The target is Protein yippee-like, with the sequence: MGKEFQEYLNCSQIYACEVCKAHLTSQSQLISKTFSGRFGRAFLFKTVINSKLGNPEEKILLSGLYIVRDLFCKSCDLLIGWKYDKAYEESQKYKEGKFILERNQIIKLEWDT

The binder starts from the sequence: GDDDEEEDFDIPFSRREEREIANGELIERLIRSLARSDRDRERVERALRRAIRLLRRRLREEQ

In silico complex, binder last:
Amino acid sequence: MGKEFQEYLNCSQIYACEVCKAHLTSQSQLISKTFSGRFGRAFLFKTVINSKLGNPEEKILLSGLYIVRDLFCKSCDLLIGWKYDKAYEESQKYKEGKFILERNQIIKLEWDT
Amino acid sequence: GDDDEEEDFDIPFSRREEREIANGELIERLIRSLARSDRDRERVERALRRAIRLLRRRLREEQ
């Protein structure tokens, strides 16, 4: 019974992996819902837990040049989005250190009040 | 109005898709997938033109 590889969020509004339901982030970490990914809408978050990062790669995205890493659910290895490591365009630097989750790969969990 | 919402089309394409985009392929499908109005179409085309220029420059420098 060593260290926990999964963490649980104690918030009323949580985003979880659509497949395995691991908690990934919360509504309070949401920065923007106006992103687009390959499979529809994507959401920008300040932090994501219970996840794994792929190798950093230099990529040309529609908004400019970046260093990004694939983002996977730690529990089931689902590709859930990406992380911005570096944004070369000054107007895009607010994305650095932030995480994108693709809407189709997550589900919102809400608790009763 | 609400049509003024700014969308960020940040899709980290695979290396194969990058070559297709640089060669002028996949563009029509991307426009259809991303743009739902004439204004979106113009924005998507402008973003793609910028991405193609940067991608071609990077591919040239790797040679």

However plausible, the structures and binding effects described here are computed predictions, not measurements.

The first design makes the substitution R50->K in helix 3 of the starting binder, which has no reliable placement on the target. The R50->K form is predicted to grip the target about as tightly. Exchanging one positive side chain for another leaves the placement unsettled, and the start remains the running best.

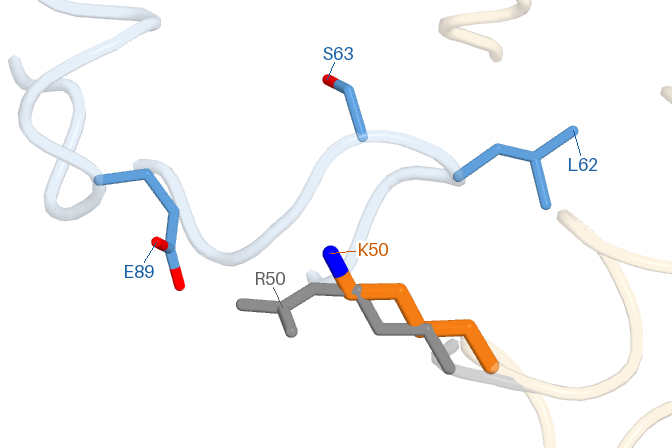
Binder substitution R50->K, with the old side chain in gray, the new one in orange, and target L62, S63 and E89 in blue. These views use one predicted model apiece and draw its polar contacts as dashes; the description keeps to bonds found in a majority of the models.

I11->M + E17->Y + A47->Y alters the binder's N-terminal loop, helix 1 and helix 3, respectively, still with no established contacts to lose. This variant's predicted affinity decreases. It also fails to settle on the target, so contacts cannot explain the decline, and it is dropped.

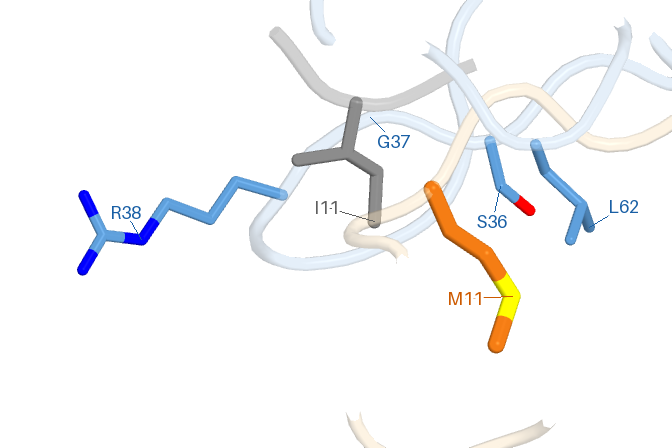
I11->M beside target S36, G37, R38 and L62.

D8->T + R29->E + A47->G changes the loop, helix 2 and helix 3 of the same unplaced binder. With these substitutions, the binder is expected to bind more avidly, and it becomes the running best. A defined pose appears, in which binder T8 rests against target F35 and forms backbone-to-backbone hydrogen bonds with target T34 and S36. Binder E29 has no steady partner, and G47 only grazes target L62. Pairing along the edge of a target strand plausibly anchors the loop, although no single substitution can be credited.

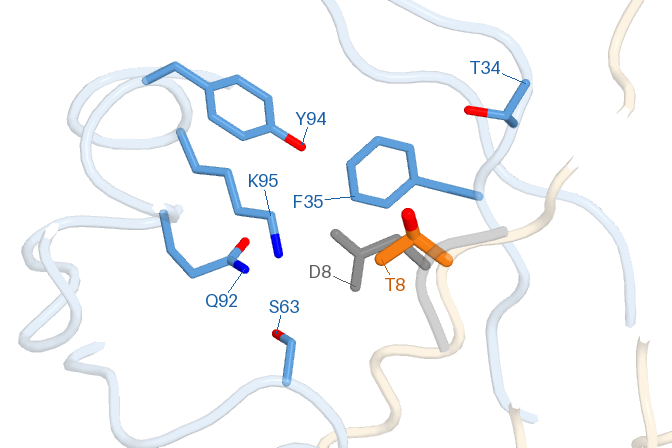
D8->T with target T34, F35, S63, Q92, Y94 and K95.

D4->E + T8->P + P12->L falls entirely in that loop, where D4 brushes target T34, T8 pairs with the target backbone, and P12 lies against target L61 and W82. This form is predicted to grip less tightly and is set aside. Binder E4 makes no steady contact, and L12 meets target K59 and W82. Binder P8 keeps target F35 and S36 but loses the bond to T34. Proline has no amide hydrogen to donate, which may account for part of the loss.

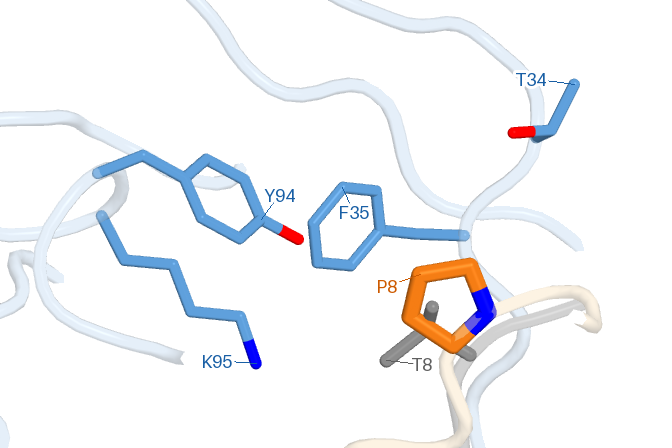
T8->P near target T34, F35, Y94 and K95.

L34->P replaces a helix 2 leucine that lightly touches target G37 and R38. The variant's computed affinity decreases, so leucine stays. The proline has no steady contact, and binder R50 stops packing against target E89. Since the leucine offers little direct contact, distortion of the helix is the likelier cause.

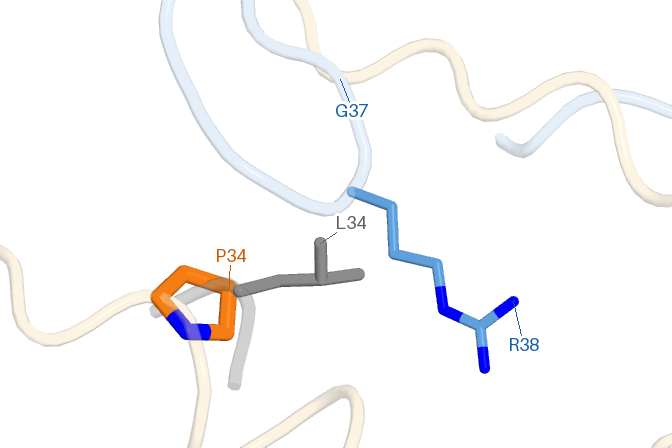
L34->P beside target G37 and R38.

E7->R + I11->L + E61->R includes two charge reversals. In the binder's loop, E7 hydrogen-bonds to target S36 and forms a salt bridge with target R41, and I11 lies on target G37 and R38; E61 in helix 3 has no partner. The modelled binder binds much as before, and the running best is unchanged. Binder L11 preserves the packing and R61 stays free, while R7 faces the like charge of target R41. Binder R50 trades target E89 for S63 and the backbone of L62, which may help offset that repulsion.

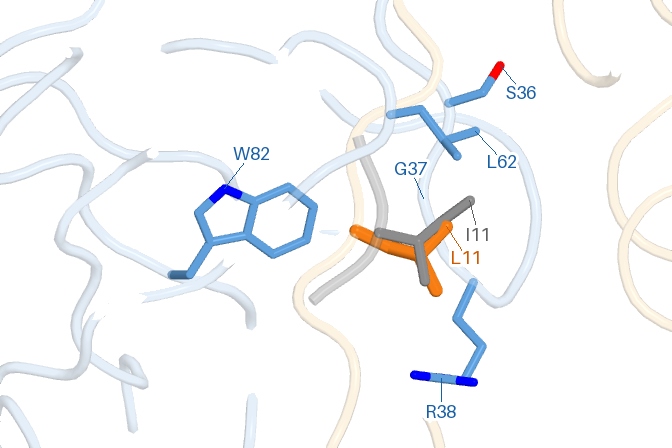
I11->L with target S36, G37, R38, L62 and W82.

G47->A restores the original alanine in helix 3, where glycine just reaches target L62. The G47->A form is predicted to grip less tightly, and glycine is retained. The added methyl group presses on target L62, while binder R50 loses its packing and salt bridge with target E89. The helix seems to need a close approach here, which even a small side chain can disturb.

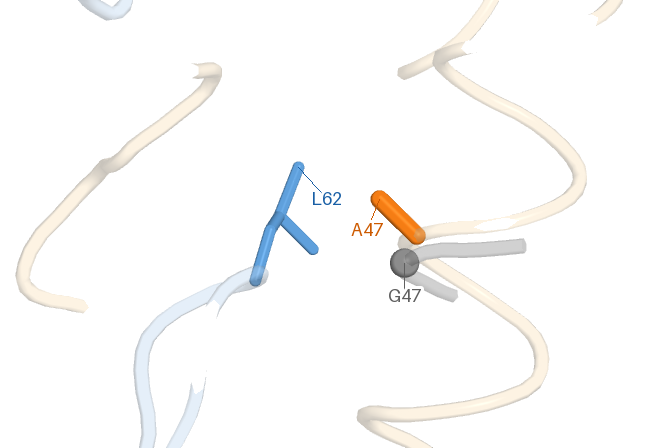
G47->A next to target L62.

D10->M + R50->T + L54->V spans the loop and helix 3. Binder D10 hydrogen-bonds to target S36, S63 and Y84, touches L61 and forms a salt bridge with K95. Binder R50 pairs with target E89, and binder L54 covers target I60 and G64. Predicted affinity falls sharply, and the design is discarded. No dependable pose remains. Methionine cannot replace aspartate's polar network, a likely contributor, though the other substitutions may share the blame.

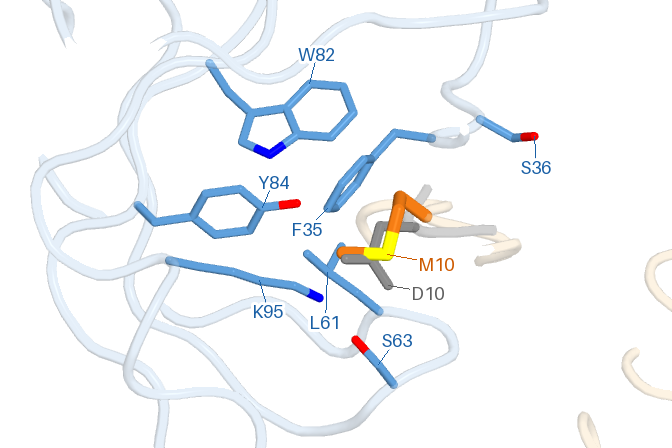
D10->M among target F35, S36, L61, S63, W82, Y84 and K95.

A51->L enlarges a helix 3 residue that scarcely reaches target I60 and L61. With A51->L, the binder is expected to bind more avidly, and this design becomes the running best. Leucine packs against target I60, probably covering a hydrophobic strand surface that alanine leaves exposed. The wider interface also shifts: binder E18 forms a salt bridge with target K59, and binder F13 and E29 engage target R38, while binder L48, R50 and L55 lose packing.

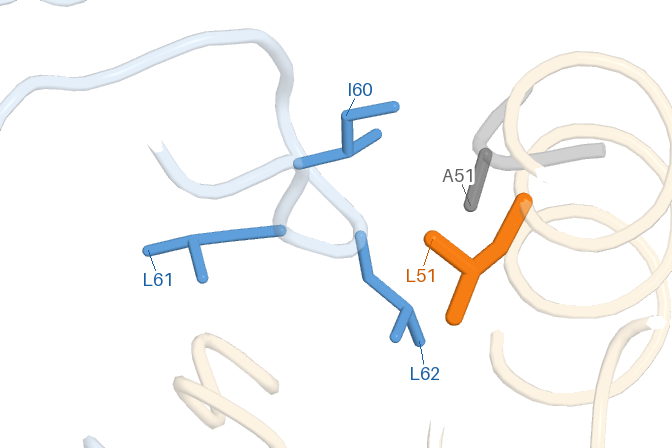
A51->L beside target I60, L61 and L62.

R50->K is now made in a binder whose helix 3 arginine forms a salt bridge with target E89. This form is predicted to grip far less tightly, so arginine stays. The lysine lies against target L62 without the bridge, and binder L51 moves from target I60 to L62. The shorter side chain may be unable to hold the helix in place, a role it would not have had in the unplaced starting binder.

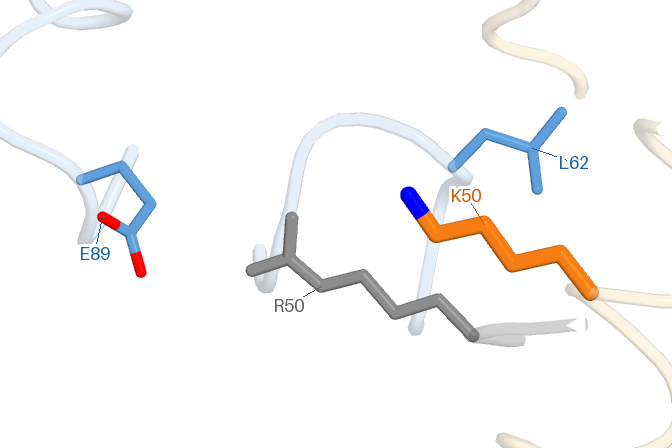
R50->K with target L62 and E89.

L54->M exchanges a helix 3 side chain resting on target I60. The variant's predicted affinity is roughly maintained, and the running best keeps leucine. Methionine covers the same residue, suggesting that either hydrophobic side chain is large enough to serve.

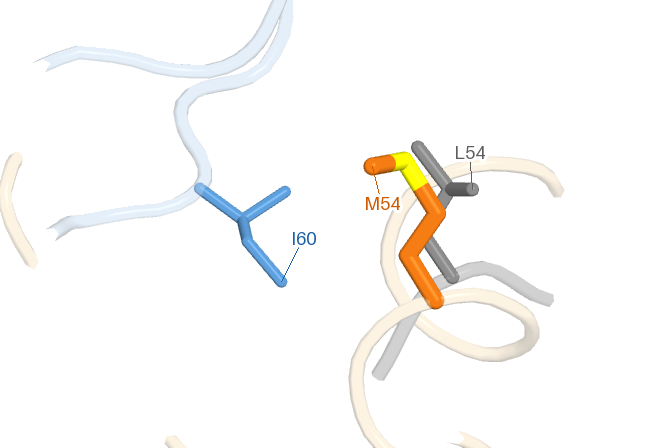
L54->M next to target I60.

In D2->E + P12->I + R57->E, loop residue P12 lies on target W82, whereas binder D2 in the loop and R57 in helix 3 have no steady contacts. The modelled binder binds far less avidly and is not kept. Binder E2 and E57 remain free, and I12 reaches target L61, V68 and W82, but binder F13 and E29 lose their hold on target R38. Proline's rigidity may matter more than the extra packing, although the charge reversal at position 57 could also contribute.

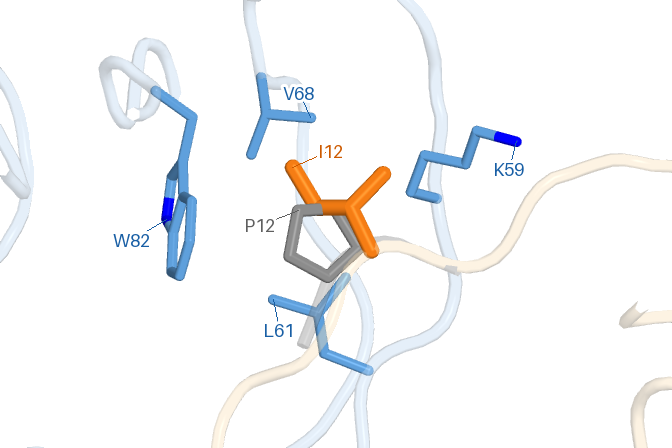
P12->I with target K59, L61, V68 and W82.

V44->L lengthens a helix 3 residue in glancing contact with target L62. The V44->L form is predicted to grip more tightly and becomes the running best. Leucine itself still only skims that residue. Binder D10, however, gains a hydrogen bond to the backbone of target L62 and packing on S63, and its bond to target Y84 now runs through its own backbone. The benefit is probably indirect, perhaps from a change in how the helices seat the loop.

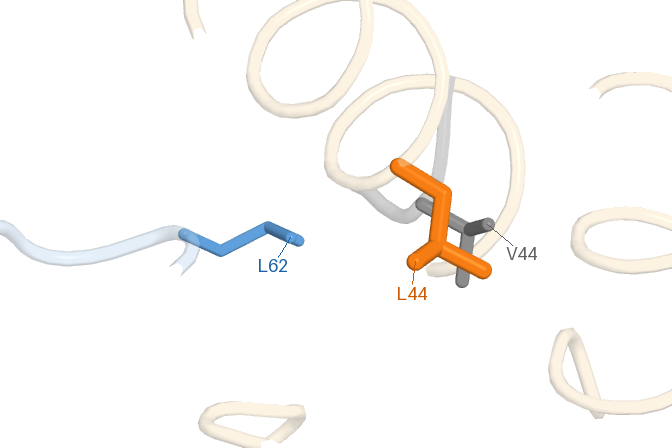
V44->L next to target L62.

R50->P alters the helix 3 arginine, which now only brushes target L62 and G64. Computed affinity decreases steeply, and the substitution is rejected. Proline makes no steady contact, and binder D10 loses its newly gained interactions with target L62, S63 and Y84. Disruption of the helix likely carries through to the loop.

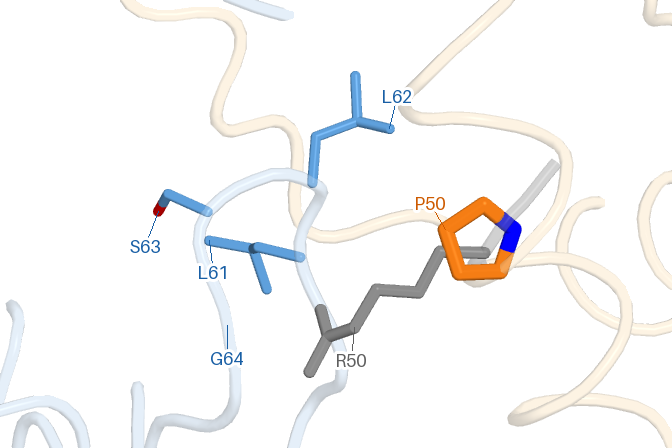
R50->P near target L61, L62, S63 and G64.

D3->E lengthens an acidic residue near the binder's N-terminus that has no lasting target contact. With D3->E, the binder is expected to bind much as before, and the running best stands. Glutamate is equally unengaged, which fits a position outside the interface.

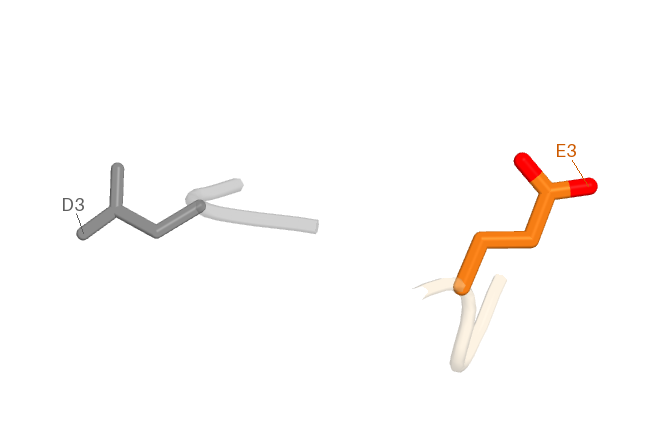
D3->E, with the old binder laid onto the new pose and no target residue close enough to draw.

R50->K returns, this time with the arginine only lightly touching target L62 and G64. This form is predicted to grip about as tightly and is not adopted. Lysine has no steady contact. Across its three backgrounds, this substitution appears costly only where arginine holds a salt bridge with target E89.

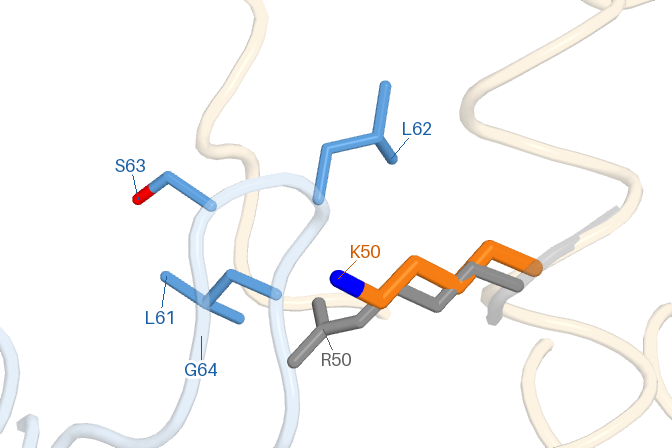
R50->K near target L61, L62, S63 and G64.

I11->P replaces the loop residue lying across target S36, G37 and R38. The variant's predicted affinity decreases greatly, so isoleucine stays. The binder no longer has a reliable placement. Leucine is tolerated here in an earlier combination, so proline probably fails by restricting the backbone between binder D10 and P12 as well as by removing bulk.

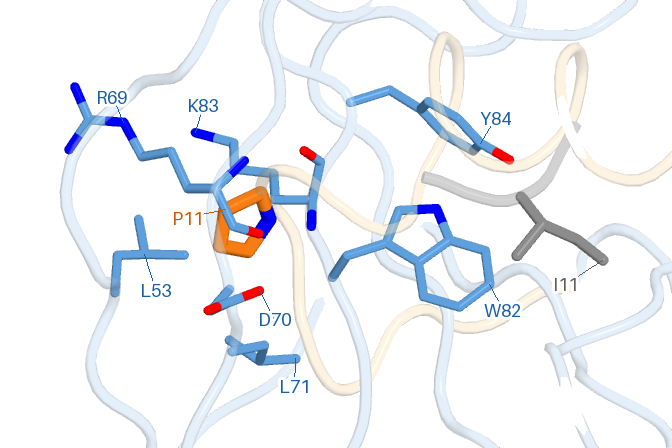
I11->P, with the variant laid onto the earlier design's pose and target L53, R69, D70, L71, W82, K83 and Y84 drawn.

E6->K + L30->W + R58->N affects three regions of the binder. Loop residue E6 grazes target T34, and L30 in helix 2 leans on target R38. In helix 3, R58 packs against target I60 and forms a salt bridge with target E58 and a hydrogen bond to its backbone. The modelled binder binds far less avidly and is dropped. Binder K6 and W30 keep similar contacts, but N58 loses target E58 and hardly reaches I60, and the network around binder D10 loosens. The short, neutral asparagine is a plausible cause, though it is not tested alone.

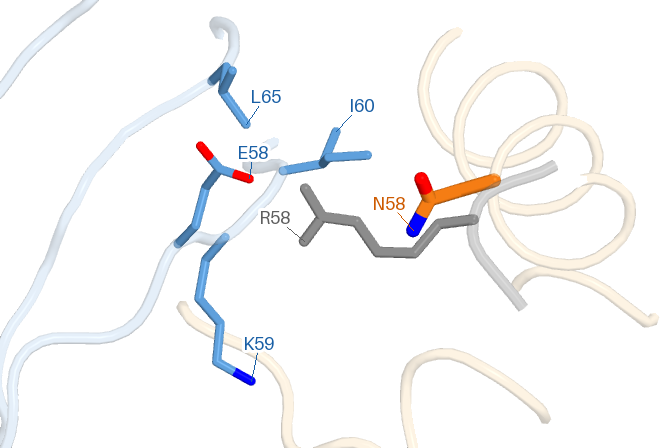
Binder R58->N with target E58, K59, I60 and L65.

P12->I + L51->A + R57->E changes the loop proline lying on target V68 and W82, the helix 3 leucine covering target I60 and L62, and the unengaged binder R57. This form is predicted to grip far less tightly and is discarded. Binder I12 adds contact with target L61 and E57 stays free, but A51 scarcely reaches the leucine's partners, and binder D10 loses its bonds to the backbone of target L62 and S63. Reduced hydrophobic cover and a reshaped loop may both contribute.

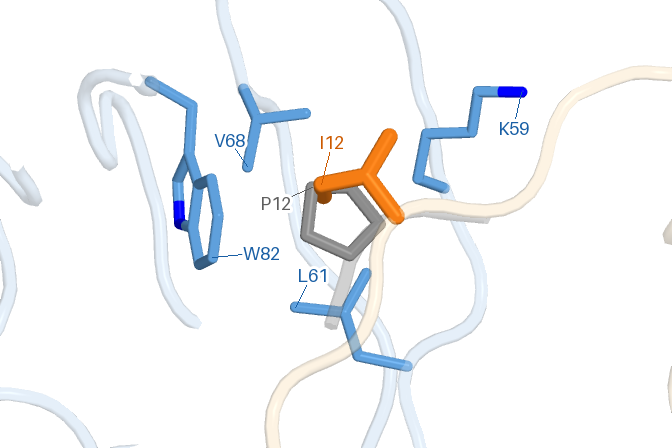
P12->I beside target K59, L61, V68 and W82.

The overall best design carries D8->T + R29->E + V44->L + A47->G + A51->L. It has a confidently modelled interface and is predicted to bind far better than the start.

Its sequence is: GDDDEEETFDIPFSRREEREIANGELIEELIRSLARSDRDRERLERGLRRLIRLLRRRLREEQ

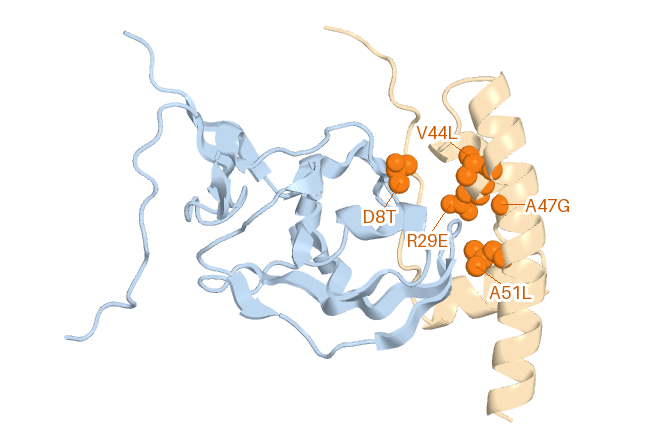
The final complex, with the target in pale blue, the binder in pale orange, and side chains that differ from the start as orange spheres.

The predictions favor a binder that lays an extended loop along target T34 to R38 and a helix across target I60 and L62. In the binder's loop, they favor threonine at 8 with its backbone free to pair, aspartate at 10 for the polar site around target S63, Y66, Y84 and K95, an aliphatic side chain at 11, and proline at 12 against target V68 and W82. In helix 3, they favor leucine at 44 and 51, glycine at 47, and leucine or methionine at 54, with binder L48 and L55 completing the hydrophobic face.

Complementary charges surround these contacts in the model: binder E7 meets target R41, binder E17 and E29 meet target R38, binder E18 meets target K59, and binder R58 meets target E58. None of these pairs is tested alone, and reversal at position 7 is tolerated in one combination. The predictions most clearly disfavor proline at binder positions 11, 34 and 50, alanine at 47, and lysine at 50 when arginine there bridges to target E89. On the weaker evidence of combined substitutions, they also disfavor proline at 8, replacing D10 or P12, and shortening the side chains at 51, 54 and 58.